# Designing a minibinder against an actinomycete HIT domain protein

The target was a protein from Actinomycetes containing a histidine triad (HIT) domain. Its site included an N-terminal loop, a hydrophobic stretch around a pair of prolines, a polar loop carrying glutamate and threonine, and a helical region nearer the C-terminus.

Target sequence: MCALGASATDAQIIYKDRAWTAASPVPVPGWIMLFSNRHNEGVWELGVDEAAQFGRLTVLLTGALKEVCDADRVYVMYAGETSLHFHAMLMARGADIPDEWRGPALINQHSELLDPDRANDVLASLRKKLDVMSS

The starting binder, a helical design of 90 residues: SLEEERQASLERLREYLREQEERGLSTDNELDEFYIDVAFYAQQFGATIEQLRELAAFIKENKGNLRAIVEFVKERVEAIINARFAELAQ

Predicted structure:
Amino acid sequence: MCALGASATDAQIIYKDRAWTAASPVPVPGWIMLFSNRHNEGVWELGVDEAAQFGRLTVLLTGALKEVCDADRVYVMYAGETSLHFHAMLMARGADIPDEWRGPALINQHSELLDPDRANDVLASLRKKLDVMSS
Amino acid sequence: SLEEERQASLERLREYLREQEERGLSTDNELDEFYIDVAFYAQQFGATIEQLRELAAFIKENKGNLRAIVEFVKERVEAIINARFAELAQ
């Protein structure tokens, strides 16, 4: 399944460089998938430069998410049981998320959290923020 | 060609689904990852929010029946892919 992210549309992508792509995987506000452009099947297979950039991007993207979404927390999560191609889910958790949905269980609520208009607003704000930070 | 791209898109989905069925997805976390992978892919072909909700509902309602989940997802996402390519062919 290396190609699942390779054909992501411009509407889904918020960041791309030689090694990494960050995109909206589902229209849930503040959920971003950060995945490697090169096929590898786990964090243990990342090259040193890839891993260093992943660390930098994780800090950059979670900071942007926390600000844009006014989030209390931003979760970083990877299990890789279904897609072997390495990716991490970044999930903004705002105060409006009920207590029973918080933590690792947040990903279970994908259907209840679908909100394409709000998700698109967040993507637009993230793109703007990332563009300013890179200029 | 457009027809070659359509066939490649269908085969990519089929290979993914075969892999997941072979692994025997069973946990909530595995099924949620499965849904996100499928939803991400389907959106590339113009899946609507209603279609994404339908996929999620079926997976939730049919936990424990991986074969039924895989067949439903295959049917619905192939239809989305085919509809997208029919639009492009016009």
């Amino acid at each position: 399944m290396c190609a699942l992210g390779a054909s992501a549309t411009d509407a889904q992508i918020i960041y791309k460089d030689r090694a990494w792509t960050a995109a909206s995987p589902v229209p849930v506000p503040g959920w971003i998938m950060l995945f490697s452009n090169r096929h590898n099947e786990g964090v243990w297979e990342l090259g040193v430069d890839e891993a260093a950039q992943f660390g930098r991007l994780t800090v950059l993207l979670t900071g942007a998410l926390k600000e844009v979404c006014d989030a209390d927390r931003v979760y970083v999560m990877y299990a890789g049981e279904t897609s072997l191609h390495f990716h991490a889910m970044l999930m903004a958790r705002g105060a409006d998320i009920p207590d029973e949905w918080r933590g690792p269980a947040l990903i279970n609520q994908h259907s209840e959290l679908l909100d394409p208009d709000r998700a698109n607003d967040v993507l637009a704000s993230l793109r703007k923020k990332l563009d300013v930070m890179s200029s | 060609s457009l027809e070659e791209e359509r066939q490649a898109s269908l085969e990519r989905l089929r290979e993914y689904l075969r892999e997941q069925e072979e692994r025997g997805l069973s946990t909530d976390n595995e099924l949620d990852e499965f849904y996100i992978d499928v939803a991400f892919y389907a959106q590339q072909f113009g899946a609507t929010i209603e279609q994404l909700r339908e996929l999620a509902a079926f997976i939730k309602e049919n936990k424990g029946n991986l074969r039924a989940i895989v067949e439903f997802v295959k049917e619905r996402v192939e239809a989305i892919i085919n509809a997208r390519f029919a639009e492009l062919a016009q």

All structures and binding outcomes here were predicted by computer, not measured. Each variant was built on the best design so far, the incumbent, and compared with it. Mutations always refer to the binder.

## Along the binder's helices

With p.Glu21Leu/p.Phe34Leu, the predicted hold on the target was firmer, and both mutations were carried forward. Position 21 in helix 1 had no lasting target contact, and position 34 in helix 2 only grazed target Thr82, before and after. The backbone of binder Phe40 gained a hydrogen bond to target Gln12, so the benefit may have been indirect.

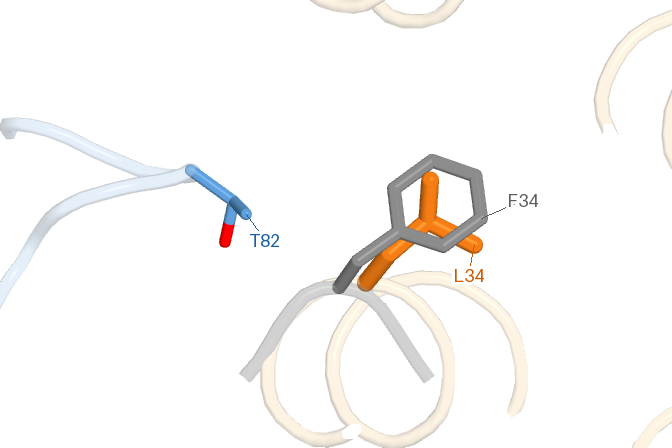
p.Phe34Leu near target Thr82, with the old side chain gray, the new one orange and target residues blue. Each close-up shows one of several predicted models, with close polar atoms joined by dashes; the description keeps to bonds found in a majority of the models.

Given p.Ile36Lys/p.Asp37Glu, modelled binding dropped sharply. In helix 2, Ile36 had rested against target Val26 and Ile107, while Asp37 hydrogen-bonded to target Thr82. The variant could not be placed reliably. A charge on that hydrophobic patch was a plausible cause, though the longer acid may have contributed.

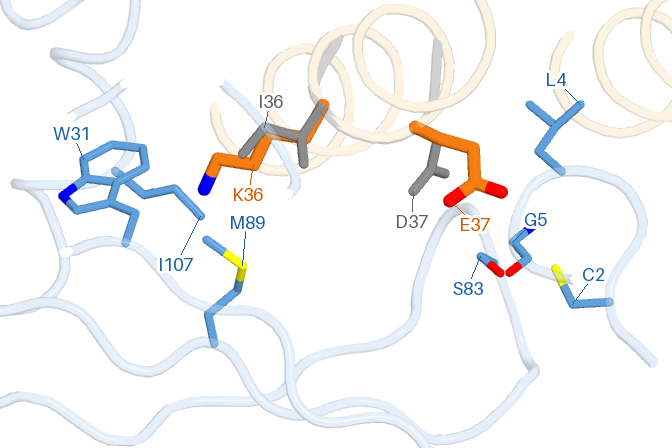
p.Ile36Lys/p.Asp37Glu laid onto the earlier design's pose, near target Leu4, Trp31, Ser83 and Ile107.

The p.Ile49Val variant was expected to roughly equal the incumbent. This shorter helix 3 side chain kept target Pro116 but lost target Leu114, a contact that seemed dispensable from this position.

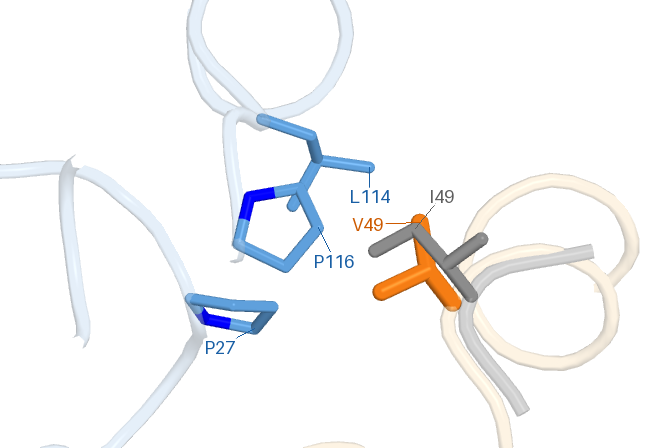
p.Ile49Val with target Pro27, Leu114 and Pro116.

Following p.Arg23Tyr/p.Asp32Leu, the modelled complex was about equally stable. In helix 1, Arg23 had hydrogen-bonded to the backbone of target Glu81 and touched target Leu84; tyrosine leaned on target Thr82. In helix 2, leucine traded Asp32's hydrogen bonds with target Asn108 and His110 for packing against Ile107. Gains and losses may have cancelled.

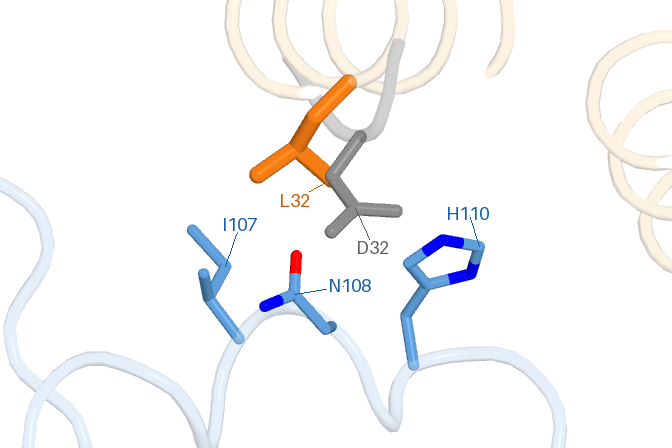
p.Asp32Leu with target Ile107, Asn108 and His110.

Given p.Glu33Lys, the model expected greatly diminished binding. From helix 2, Glu33 had hydrogen-bonded to target Thr82 and the backbone of Glu81 and Thr82. Lysine instead bonded to target His87 and brushed Thr82 and Ile107. A long, positive side chain probably suited this loop poorly, since backbone NH groups favor hydrogen-bond acceptors.

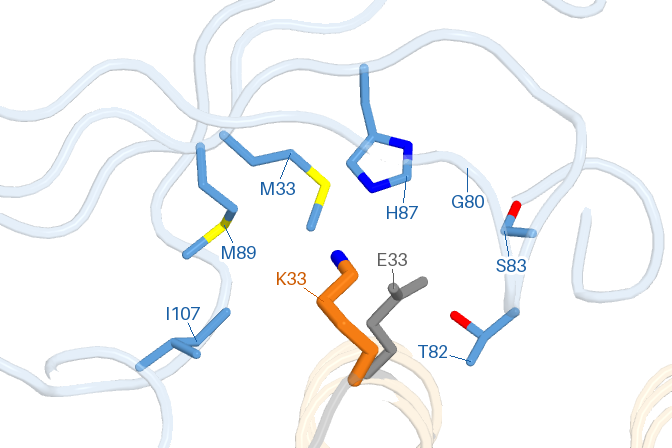
p.Glu33Lys with target Gly80, Thr82, His87 and Ile107.

## The hydrophobic patch and the N-terminal loop

Per the model, p.Tyr35Trp probably boosted affinity, and it joined the incumbent. Tyrosine at this helix 2 position had touched only target His110, whereas tryptophan also reached Val26 and Leu114. Its broader ring likely buried more hydrophobic surface, outweighing binder Ile36's lost contact with target Val26.

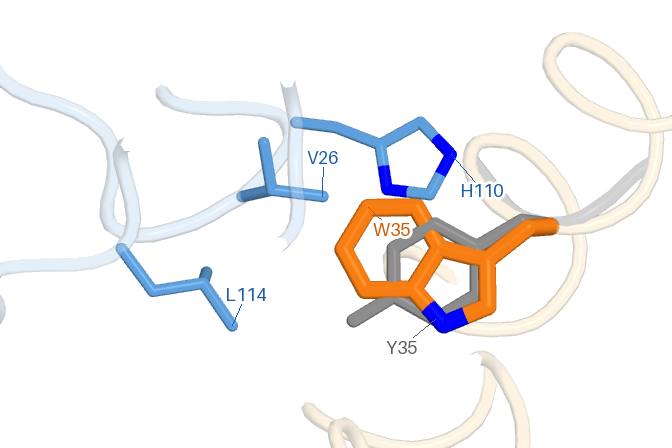
p.Tyr35Trp with target Val26, His110 and Leu114.

The p.Asp37Leu/p.Gln44Trp variant had a much looser predicted hold. Leu37 gave up the hydrogen bond to target Thr82 and lay against target Met33. Further along helix 2, Trp44 lost glutamine's bond to target Ser7 and met Ala6, Ala8 and Ile13. The new packing apparently could not replace the polar contacts, though neither mutation was tested alone.

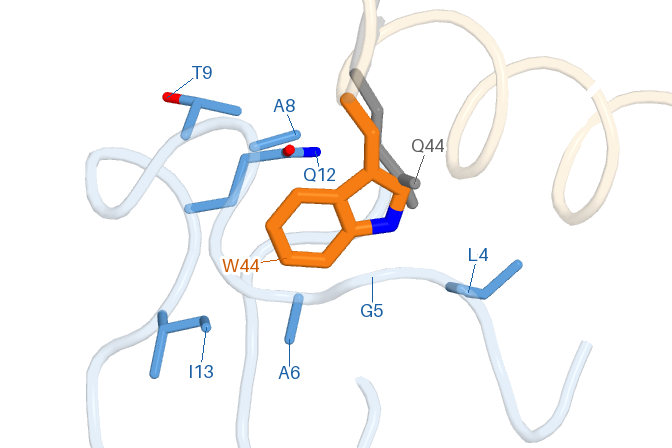
p.Gln44Trp with target Ala6, Ala8, Gln12 and Ile13.

With p.Arg53Trp, predicted binding fell steeply. Arg53 in helix 3 had lain against target Leu114, and the variant had no dependable docking position. A rigid ring perhaps could not substitute for arginine's long, flexible stem and charged tip.

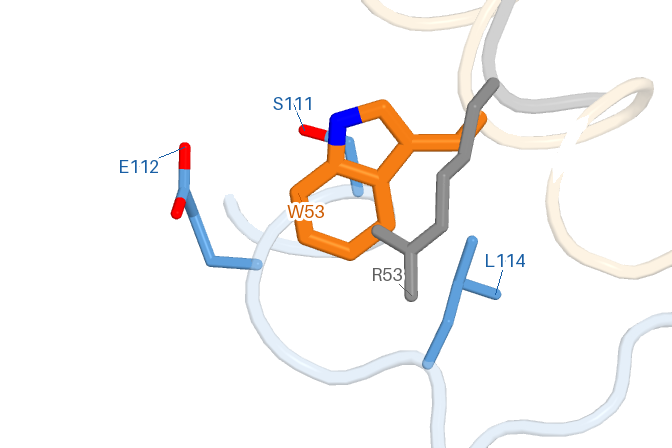
p.Arg53Trp near target Ser111, Glu112 and Leu114.

Given p.Tyr41Phe, the variant was expected to about match the incumbent. This helix 2 tyrosine had just skimmed target Ser7, while phenylalanine settled against target Leu4. The hydroxyl appeared to contribute little.

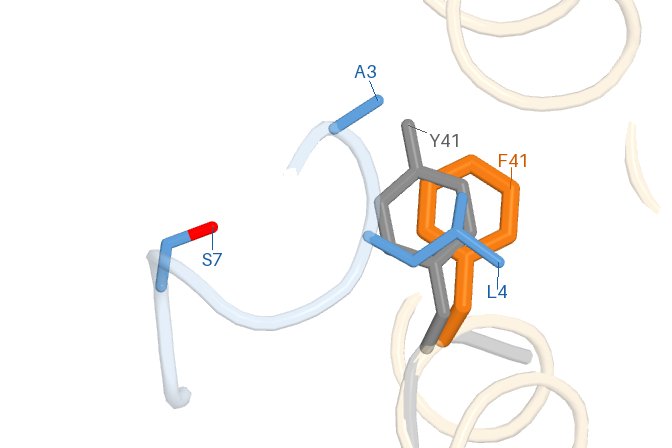
p.Tyr41Phe with target Ala3, Leu4 and Ser7.

Following p.Tyr16Gly, the computed complex was less stable. The helix 1 ring had rested on target Thr82; glycine scarcely reached target Leu4. Binder Gln20 and Asp37 also lost their hydrogen bonds to target Thr82, suggesting that the ring supported its neighbors. Glycine also tends to destabilize helices.

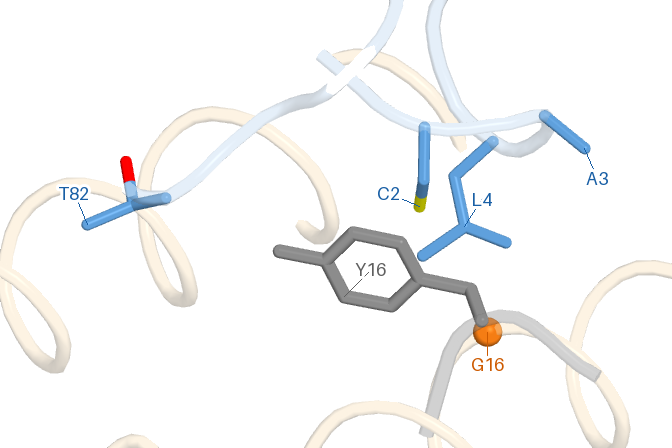
p.Tyr16Gly with target Ala3, Leu4 and Thr82.

## Around the target's prolines and helical region

For p.Glu15Asp/p.Gln43Asn, the model expected diminished binding. Position 15 in helix 1 stayed clear of the target. In helix 2, Gln43 had hydrogen-bonded to the backbone of target Pro25, and asparagine, one carbon shorter, only brushed the area. Lost reach was the likelier explanation, although aspartate is also a poorer helix former than glutamate.

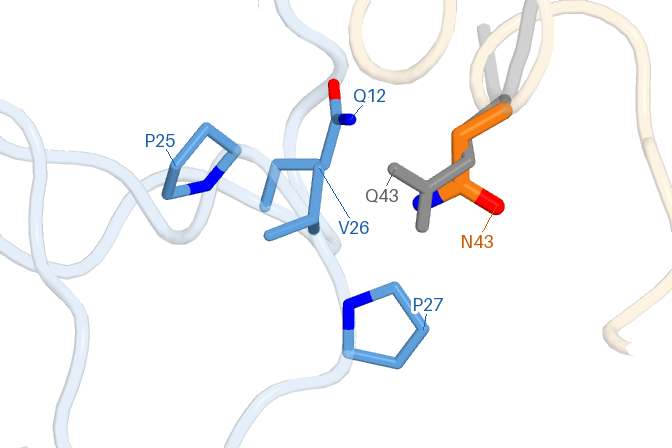
p.Gln43Asn with target Gln12, Pro25, Val26 and Pro27.

Per the model, p.Arg53Asn probably lowered affinity a great deal. Asparagine hardly reached target Ser111 and Leu114, where arginine had packed against the leucine. With both a bulky and a short replacement faring badly, arginine's shape or charge seemed important, though that contact alone hardly explained so large a loss.

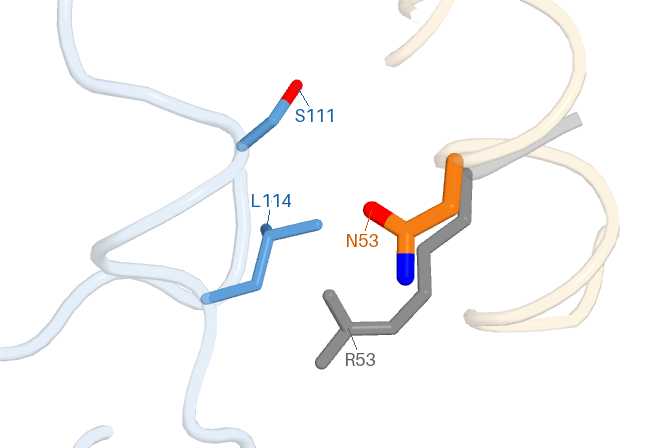
p.Arg53Asn with target Ser111 and Leu114.

With p.Arg23Gln/p.Leu52Phe, the modelled grip was far looser. Gln23 lost the hydrogen bond to the backbone of target Glu81. In helix 3, Phe52 kept leucine's contact with target Pro27 and added Leu114. Arg23 had been replaced earlier without net loss, so crowding by the ring was a suspect, but both comparisons involved a second mutation.

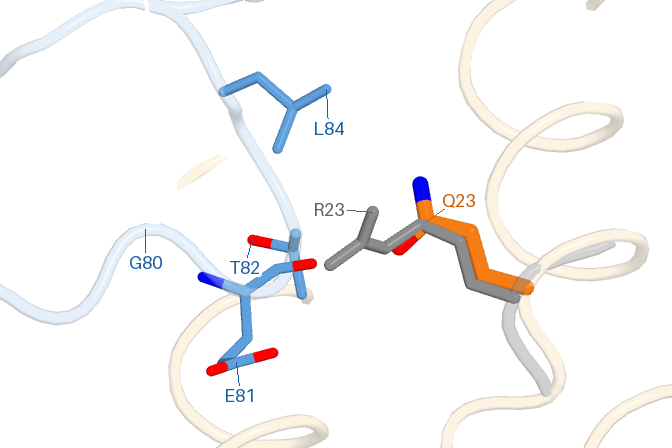
p.Arg23Gln with target Gly80, Glu81, Thr82 and Leu84.

Given p.Asp32Ser, predicted binding rose markedly, making this the new incumbent. Aspartate had hydrogen-bonded to target Asn108 and His110. Serine kept the Asn108 bond, released His110 and nestled against target Ile107. A small, uncharged hydroxyl may have combined polar contact with close packing, whereas leucine had offered only packing.

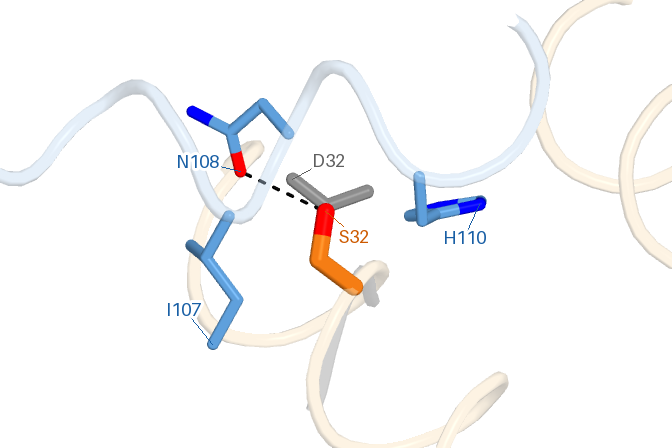
p.Asp32Ser with target Ile107, Asn108 and His110.

The p.Tyr16Lys/p.Ser32Ala variant was expected to fall short of the incumbent. Tyr16 had by now lain against target Ala3 and Leu4; lysine kept Leu4 and bonded to the backbone of target Thr82. Ala32 still touched target Ile107 but could not bond to Asn108, and binder Asn29 lost its bond there too. This fitted a role for serine's hydroxyl without isolating it.

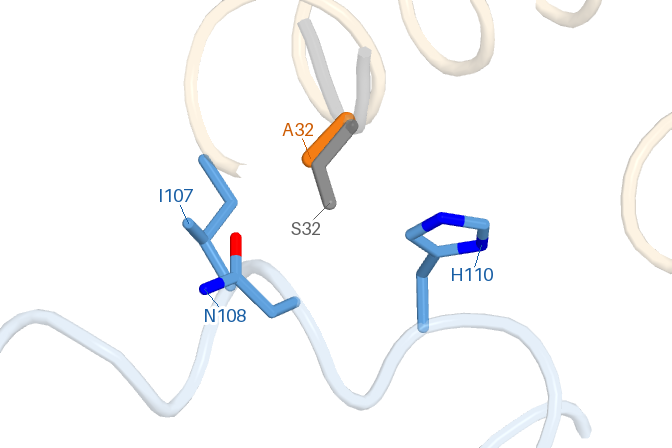
p.Ser32Ala with target Ile107, Asn108 and His110.

## The threonine loop and the N-terminus

Following p.Leu25Phe, the modelled complex was about as stable as before. Both side chains reached from the loop after helix 1 to target Thr82, and the extra bulk found no new partner.

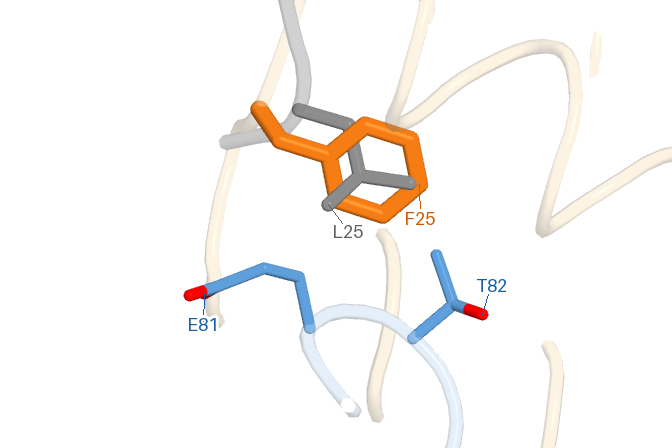
p.Leu25Phe with target Glu81 and Thr82.

Given p.Asp37Tyr/p.Gln44Asp, the model anticipated weaker binding. Tyr37 exchanged the hydrogen bond to target Thr82 for packing on target Leu4 and Ser83. Asp44 still touched target Ser7 but lost the bond to it and the contact with Thr9. Again, giving up both polar links appeared costly.

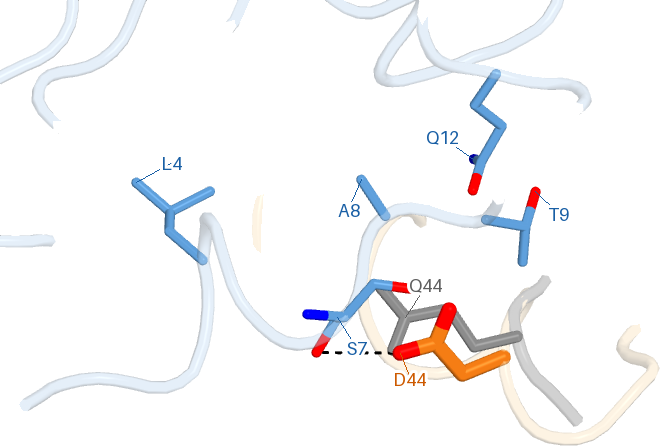
p.Gln44Asp with target Ser7, Ala8, Thr9 and Gln12.

Per the model, p.Arg12Met probably left affinity about unchanged. Both helix 1 side chains lay along target Ala3 and Leu4, suggesting that the hydrocarbon stem mattered more than the charge. Binder Gln44's bond to target Ser7 disappeared without evident cost.

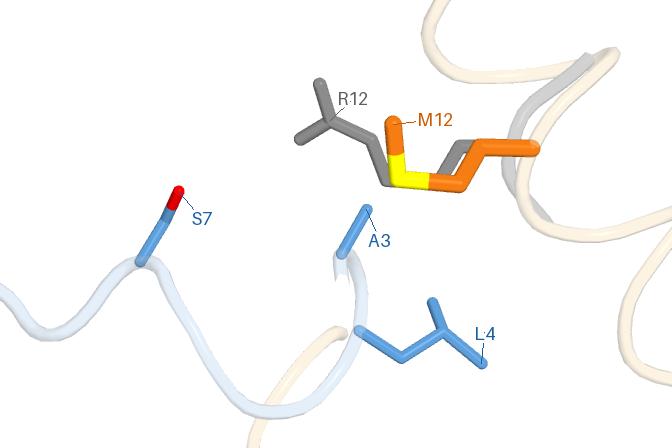
p.Arg12Met with target Ala3, Leu4 and Ser7.

With p.Glu33Asn, the predicted hold was neither clearly firmer nor looser. Asparagine stayed against target Thr82 but lost glutamate's hydrogen bonds, while binder Arg23 gained one to that threonine's backbone. The earlier penalty for lysine therefore probably reflected its charge or length more than the missing bonds.

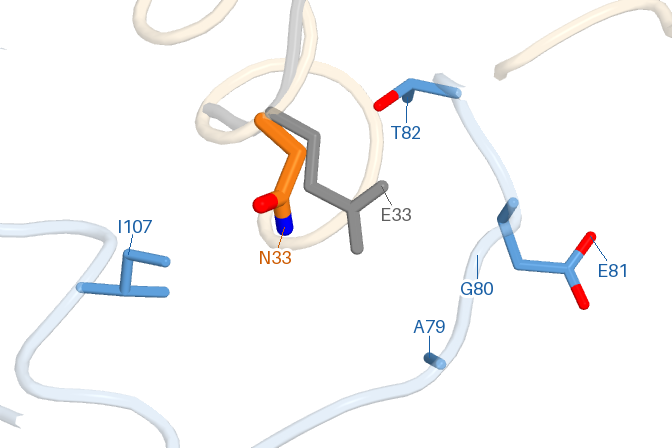
p.Glu33Asn with target Gly80, Glu81, Thr82 and Ile107.

## The whole interface

The best design carried p.Glu21Leu/p.Asp32Ser/p.Phe34Leu/p.Tyr35Trp. It was predicted to bind far better than the starting design, with a confidently modelled interface.

Final sequence: SLEEERQASLERLREYLREQLERGLSTDNELSELWIDVAFYAQQFGATIEQLRELAAFIKENKGNLRAIVEFVKERVEAIINARFAELAQ

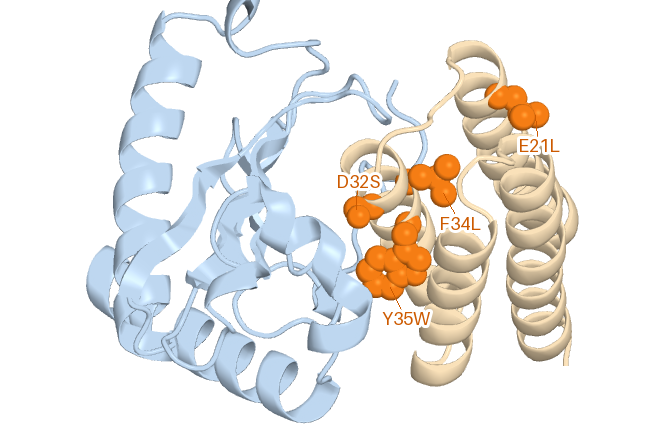
The final complex, with the target pale blue, the binder pale orange and side chains that differ from the start as orange spheres.

The predictions favored an interface carried by helix 2, with a small hydroxyl at binder position 32 beside target Ile107 and Asn108, and a broad aromatic ring at 35 spanning target Val26, His110 and Leu114. Hydrophobic Ile36 and Phe40 completed this core, although Phe40 was never varied. On the flanks, they favored Tyr16 by the target's N-terminal and threonine loops, and Arg53 against target Leu114.

Paired mutations gave more tentative support for keeping Leu52 on target Pro27 and the hydrogen bonds from binder Asp37 to target Thr82, Gln43 to the target Pro25 backbone, and Gln44 to target Ser7. Binder positions 12, 25, 41 and 49 tolerated similar hydrophobic packing from other side chains, and 33 accepted a neutral amide.

The predictions argued against lysine at binder position 33, glycine at 16, and tryptophan or asparagine at 53. Less certainly, they disfavored a charge at 36 and trading the polar contacts at 37 and 44 for bulk.